# Editing a nanobody against a YqcC-like protein

The target is a YqcC-like domain-containing protein from Gammaproteobacteria.

Target sequence: MSDAQQVSVLLEQINQEMVRIDLWQSTSPDKAALESSEPFCCDTLTFAQWLEFILLPKMQMLIDSNMPLPTEFLILPMAEESFKGVAQNTTPLLKLIAELDAQFNATIN

Starting nanobody, numbered sequentially: QVQLVESGGALVQPGGSLRLSCAASGFTVLNYLMRWYRQAPGKEREWVAGMIGFFDTISYEDSVKGRFTISRDDARNTVYLQMNSLKPEDTAVYYCNVLLRRNYWGQGTQVTVSS

Structure prediction before any mutation:
């Protein structure tokens, strides 16, 4: 399975897990919120909103466009911190995010 | 109103350099896939270079690697294509492209490499 195919599978699994544990929302934030210049849109979005409306669509655009995977993009620490306060069991979601991070760092070891 | 405006095309001798600019409006260049394409007379439009600023990822078509550099200026919301060591086969109309929900194109700028 190619690196892009593996990432595409992980993106679908993350989507499905977020839906399963009720972290996926049907209403998109407005355009200004989605175009924040702050890291992770931390001034306008929750981390779950950032995953759903920013990361997953932009990763899909990267894959669909045959662009190289990023090598300095790390998600797991922010996910772990952000999900400490939620009621849901986020352990399976965090495992998927860790697997995605591994794809970003495959060439670094 | 998404708009892309290319500039910088010129007639240049082989071995010369040019910098193309693509001034963008209606979206933030950093957040989307920005690409350069070119079309020579009688040929299909071909991809040249692309970048996604959000991920800091850049890719080039093989024949321009090492000679062309794509870059951006976020303050001016502008993408550049620095073209060095130009060859006659680089002669084409160069187009800026952004992928939003669909592809948007500029009007093109003519680059001619001739002695």

All structures and binding outcomes here are computed predictions, not measurements.

## Gly50 to Pro and Phe55 to Met

Do these CDR2 edits give the binder better affinity than the starting design has?

Prediction: No, poorer affinity. Binder Phe55 originally nestles among target Leu55, Lys58, Met59, Leu62, Pro70 and Phe73, while binder Gly50 grazes target Met67. The variant cannot be placed reliably, but methionine may fill that largely hydrophobic patch less well, and proline may strain the backbone.

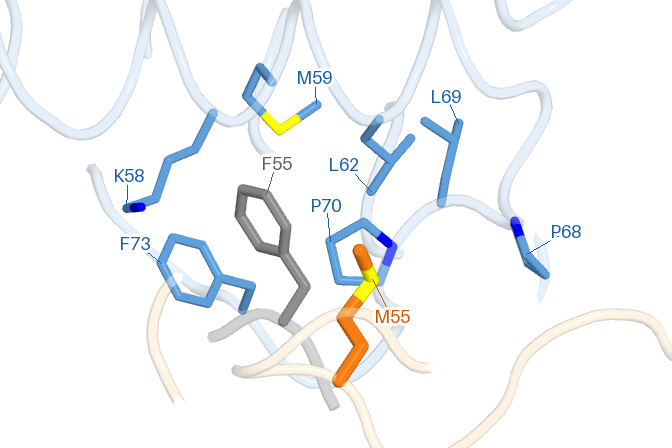
Phe55 to Met overlaid on the earlier pose, with the old side chain gray, the new one orange and target residues, including Met59, Leu62 and Phe73, blue. Only one of the repeated predictions is pictured each time, with dashes for its possible hydrogen bonds; only those that persist from model to model count as bonds in the text.

## Phe54 to Tyr and Thr57 to Arg

Would this pair be a gain or a loss for binding?

Prediction: A loss. In the starting design, binder Phe54 rests against target Ile54, Lys58 and Phe73, and binder Thr57 against target Pro70. The new contacts are uncertain, though a hydroxyl and a charge may both suit this greasy surface poorly.

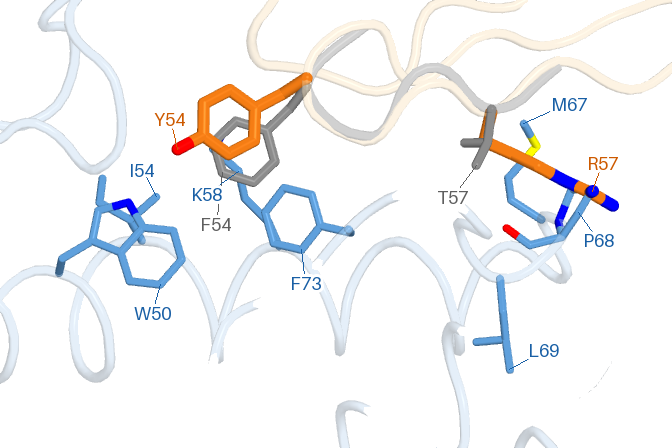
Phe54 to Tyr and Thr57 to Arg on the earlier pose, with target Ile54, Pro68 and Phe73.

## Phe54 to Tyr and Ser59 to Arg

Does this combination favor binding or disfavor it?

Prediction: It disfavors binding, and no dependable pose emerges. The binder's small Ser59 lies against target Met67 and Pro68, where arginine may be too bulky. The repeated tyrosine could equally be responsible.

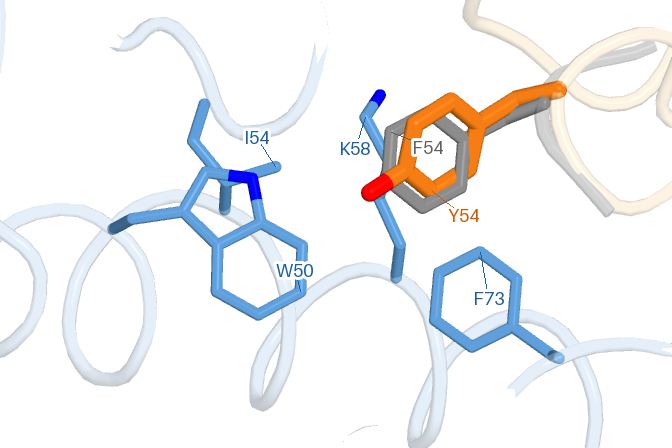
Phe54 to Tyr on the earlier pose, with target Trp50, Ile54, Lys58 and Phe73.

## Gly26 to Asp and Leu33 to Ile

Are these CDR1 edits a good idea or a bad idea for binding?

Prediction: A bad idea; modelled binding drops, so the starting design stays. Binder Gly26 skims target Lys31, and binder Leu33 leans on target Met61 and Met67. Isoleucine branches nearer the backbone and may fit those methionines less well, but the variant's placement is unresolved.

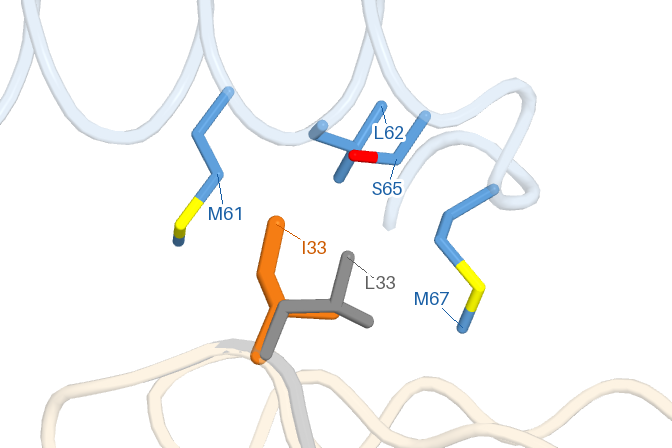
Leu33 to Ile on the earlier pose, with target Met61 and Met67.

## Tyr32 to Glu and Leu99 to Lys

Does this variant have better affinity than the starting design?

Prediction: Yes, far better affinity. In CDR1, Tyr32 only brushes target Glu35, Lys58 and Met61, whereas Glu32 forms a salt bridge with that lysine. In CDR3, Leu99 grazes target Met61 and Ser65, and Lys99 makes no lasting contact. The charge pair is a plausible explanation, although neither edit is tested alone. Both carry forward.

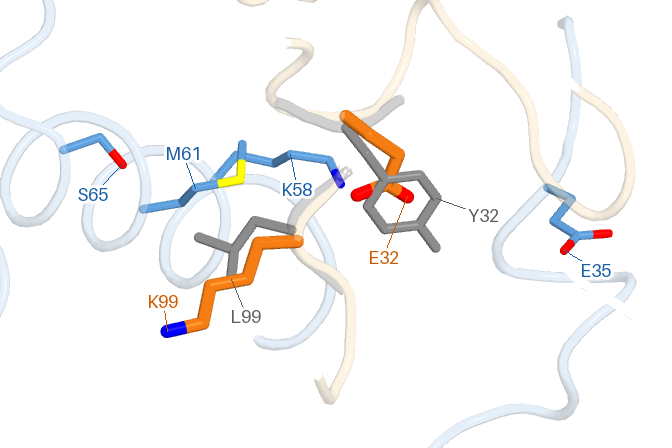
Tyr32 to Glu and Leu99 to Lys, with target Glu35, Lys58, Met61 and Ser65.

## Leu33 to Gly and Ser59 to Arg

Would these edits be a gain or a loss against the best design so far?

Prediction: A large loss of binding, with no trustworthy pose. Glycine removes the side chain that meets target Met61 and Met67, while arginine may crowd target Met67 and Pro68.

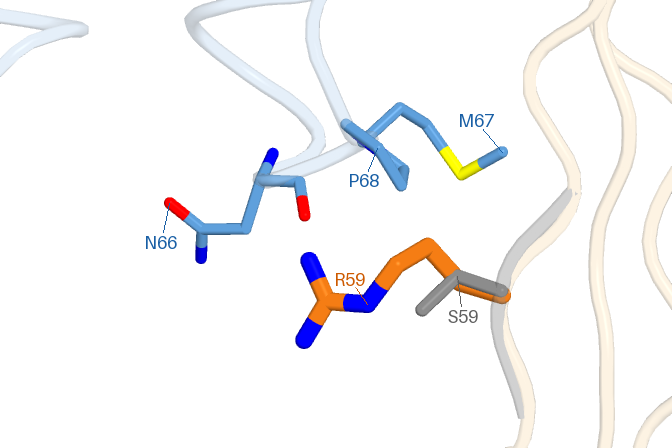
Ser59 to Arg on the earlier pose, with target Asn66, Met67 and Pro68.

## Glu32 to Tyr and Leu100 to Ala

Does this pair favor binding or disfavor it?

Prediction: It strongly disfavors binding. Restoring tyrosine removes the charge that pairs with target Lys58, while Leu100, in CDR3, has no stable contact to lose. This supports a role for the salt bridge, but the new pose is uncertain and alanine could also alter the loop.

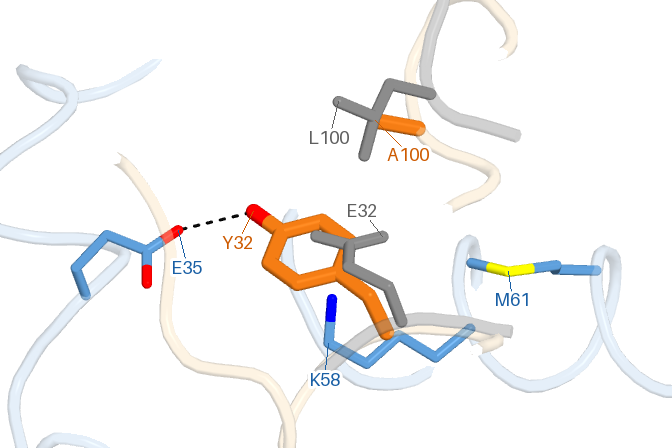
Glu32 to Tyr and Leu100 to Ala, with target Glu35, Lys58 and Met61.

## Ile52 to Met and Ile58 to Thr

Is changing these CDR2 isoleucines a good idea or a bad one?

Prediction: Neither, really. Expected binding holds about steady, and the edits are not kept. Binder Ile52 contacts target Met61, Leu62 and Met67; methionine meets target Lys58 and Leu62 instead. Binder Lys99 now reaches target Met61, perhaps compensating. Either residue at binder position 58 only skims target Met67 and Pro68.

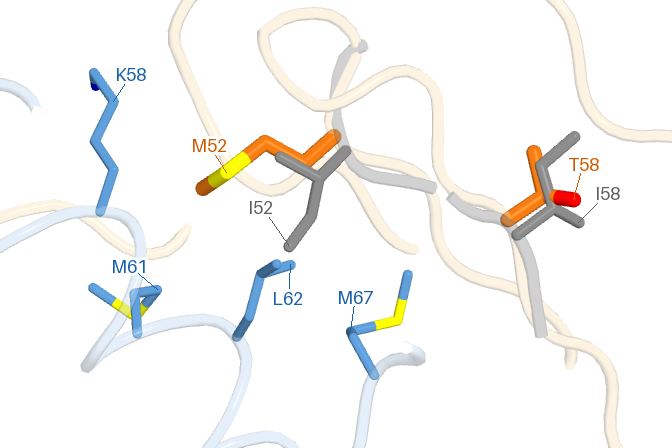
Ile52 to Met and Ile58 to Thr, with target Lys58, Met61, Leu62 and Met67.

## Asn31 to Asp and Phe55 to Ile

Do these edits improve affinity over the best design so far?

Prediction: No, far poorer affinity. Beforehand, binder Asn31 makes a backbone hydrogen bond to target Lys58, and binder Phe55 fills the hydrophobic patch. The variant has no reliable pose, but isoleucine may be too small to replace the ring.

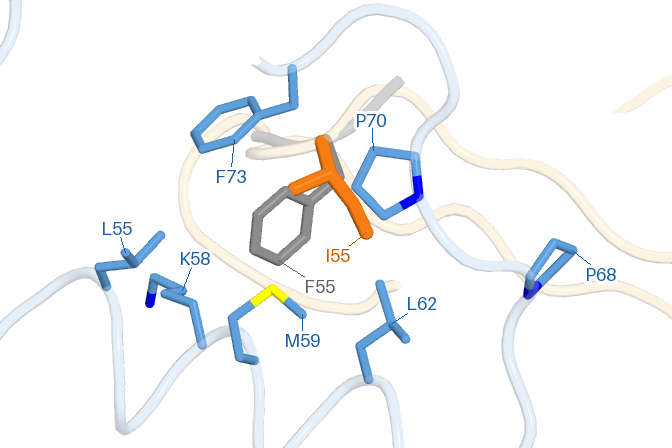
Phe55 to Ile on the earlier pose, with target Met59, Leu62 and Phe73.

## Phe54 to Met and Thr57 to Ser

Would these CDR2 edits bring a gain or a loss in binding?

Prediction: A gain, and both carry forward. Just before the edits, binder Phe54 touches target Trp50, Ile54, Lys58 and Phe73; methionine keeps only Ile54 and Lys58. Serine preserves the hydrogen bond that threonine by now makes to the backbone of target Pro68. Binder Thr28 gains one to the backbone of target Glu35, while binder Asn31 loses its bond to target Lys58. Flexible methionine may let the loops settle differently, but the contacts offer no clear explanation.

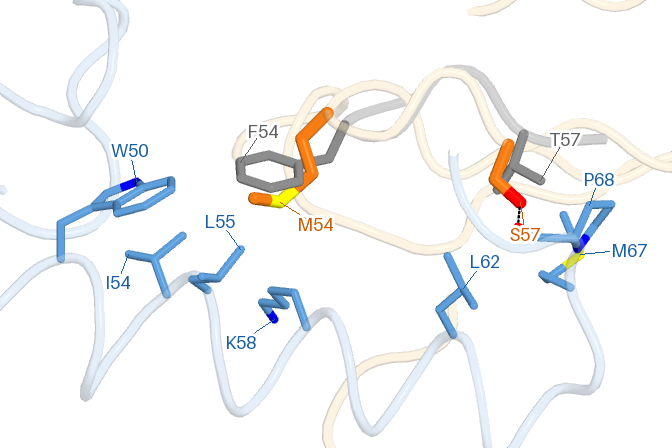
Phe54 to Met and Thr57 to Ser, with target Trp50, Ile54, Lys58 and Pro68.

## Gly26 to Tyr and Phe27 to Asn

Do these CDR1 edits favor binding or disfavor it?

Prediction: They strongly disfavor it. Both positions graze target Glu35 before and after, a faint touch on target Lys31 disappears, and binder Met54 even adds contacts with target Trp50 and Leu55. These shifts do not explain the drop; losing glycine and phenylalanine may unsettle the loop itself.

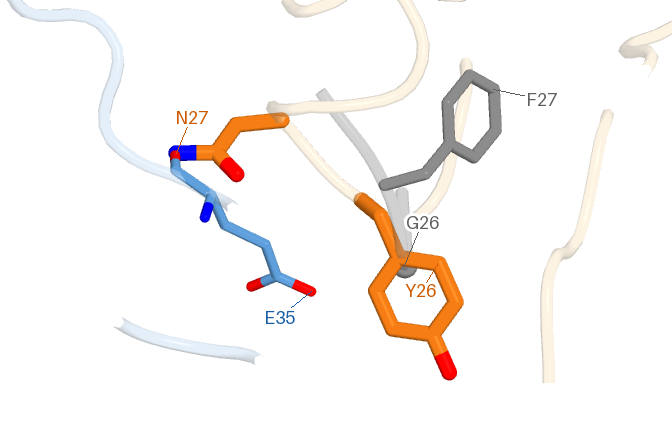
Gly26 to Tyr and Phe27 to Asn, with target Glu35.

## Met54 to Pro and Ile58 to Leu

Is this pair a good idea or a bad idea for binding?

Prediction: A bad idea; computed binding falls sharply. Proline still meets target Ile54 and Lys58, while leucine gives up a light touch on target Met67 and Pro68. Binder Thr28 loses its hydrogen bond, binder Ile52 trades target Met67 for Lys58, and binder Lys99 reaches target Met61. Proline's rigidity may be shifting the whole fit.

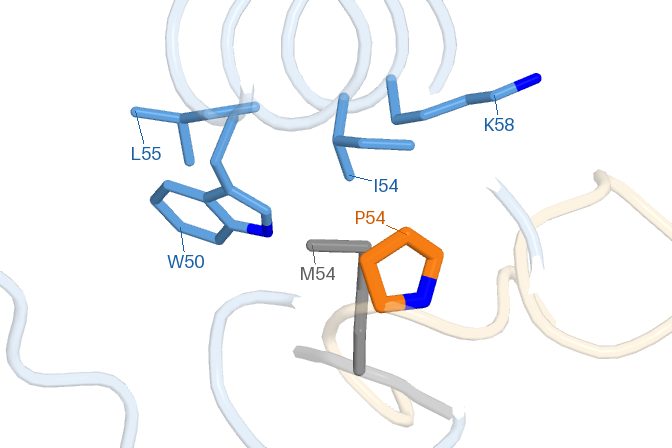
Met54 to Pro, with target Trp50, Ile54, Leu55 and Lys58.

## Leu33 to Val and Ser57 to Ile

Does this variant bind more tightly than the best design so far?

Prediction: No, much more weakly, and its placement is unclear. Isoleucine lacks the hydroxyl that lets serine bond to the backbone of target Pro68, and valine offers less surface to target Met61 and Met67. Either could matter.

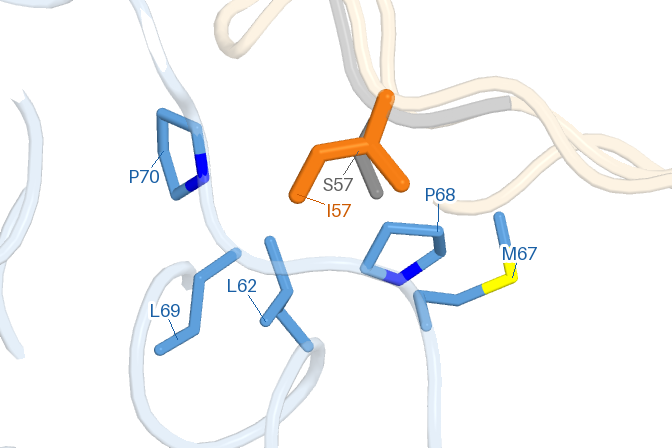
Ser57 to Ile on the earlier pose, with target Met67, Pro68 and Pro70.

## Leu33 to Val and Gly50 to Ala

Would binding gain or lose from these edits?

Prediction: It would lose heavily. Valine retains leucine's contacts with target Met61 and Met67, and alanine presses on that same Met67, which glycine only brushes. Binder Arg35 gains a hydrogen bond to target Ser65, while binder Ile52 leaves target Met61. The added methyl may disturb nearby packing, though the contacts hardly account for so large a loss.

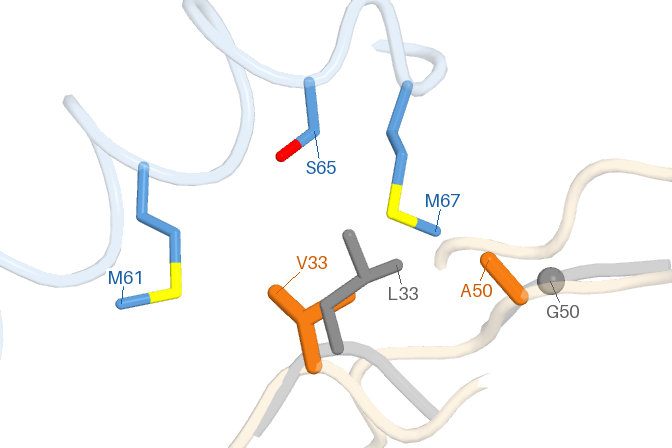
Leu33 to Val and Gly50 to Ala, with target Met61, Ser65 and Met67.

## Met51 to Arg and Phe55 to Val

Is binding favored or disfavored by these CDR2 edits?

Prediction: Strongly disfavored, with no convincing pose. Valine probably leaves much of the hydrophobic patch uncovered. Binder Met51 scarcely reaches target Met67, but a charge there could disrupt the nanobody's own packing.

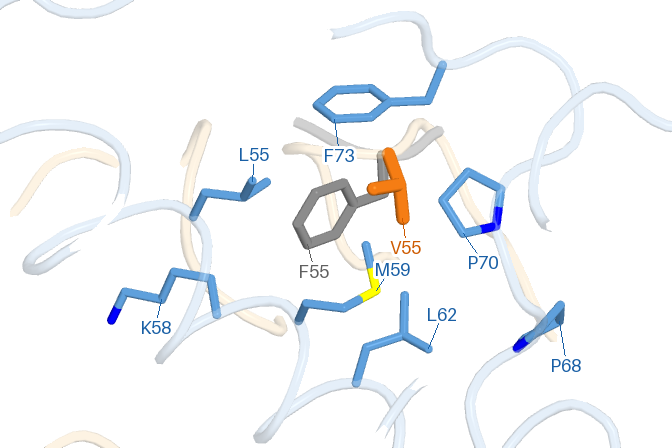
Phe55 to Val on the earlier pose, with target Met59, Leu62 and Phe73.

## Phe27 to Tyr and Leu33 to Tyr

Are these CDR1 tyrosines a good idea or a bad one?

Prediction: Neither; modelled binding is about level, and the edits are set aside. Binder position 27 still skims target Glu35. Binder Tyr33 keeps leucine's partners, target Met61 and Met67, and adds Ser65, suggesting room for a ring. Binder Gly26 gains a backbone hydrogen bond to target Lys31, without evident net benefit.

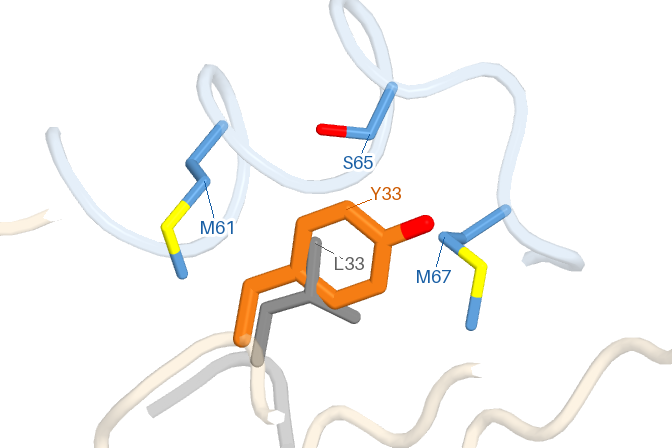
Leu33 to Tyr, with target Met61, Ser65 and Met67.

## What this target wants from a binder

The best design overall carries Tyr32 to Glu, Phe54 to Met, Thr57 to Ser and Leu99 to Lys. It is predicted to bind far better than the start, with moderate confidence in its interface.

Final sequence: QVQLVESGGALVQPGGSLRLSCAASGFTVLNELMRWYRQAPGKEREWVAGMIGMFDSISYEDSVKGRFTISRDDARNTVYLQMNSLKPEDTAVYYCNVKLRRNYWGQGTQVTVSS

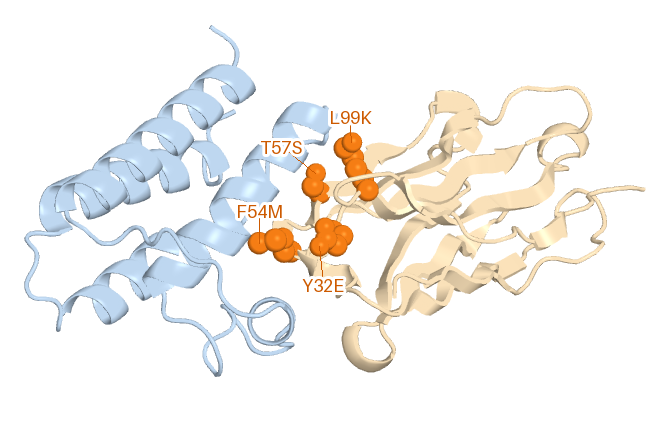
The final complex, with the target pale blue, the binder pale orange and side chains that differ from the start as orange spheres.

Because every edit comes paired with another, preferences at single positions are inferences. The predictions favor a hydrophobic center on the binder: aromatic Phe55 in the patch around target Met59, Leu62 and Phe73, flexible Met54 beside it, and Leu33 and Ile52 over target Met61 and Met67. Tyrosine at 33 and methionine at 52 appear tolerated. Around that center, they favor acidic Glu32 opposite target Lys58, small hydroxyl residues at 28 and 57 bonding to the target's backbone, and compact Ser59 beside target Pro68.

On the binder, they argue against losing the ring at 55 or the charge at 32, tyrosine or proline at 54, bulkier residues at 57 or 59, glycine, valine or isoleucine at 33, and replacing Gly26 or Gly50.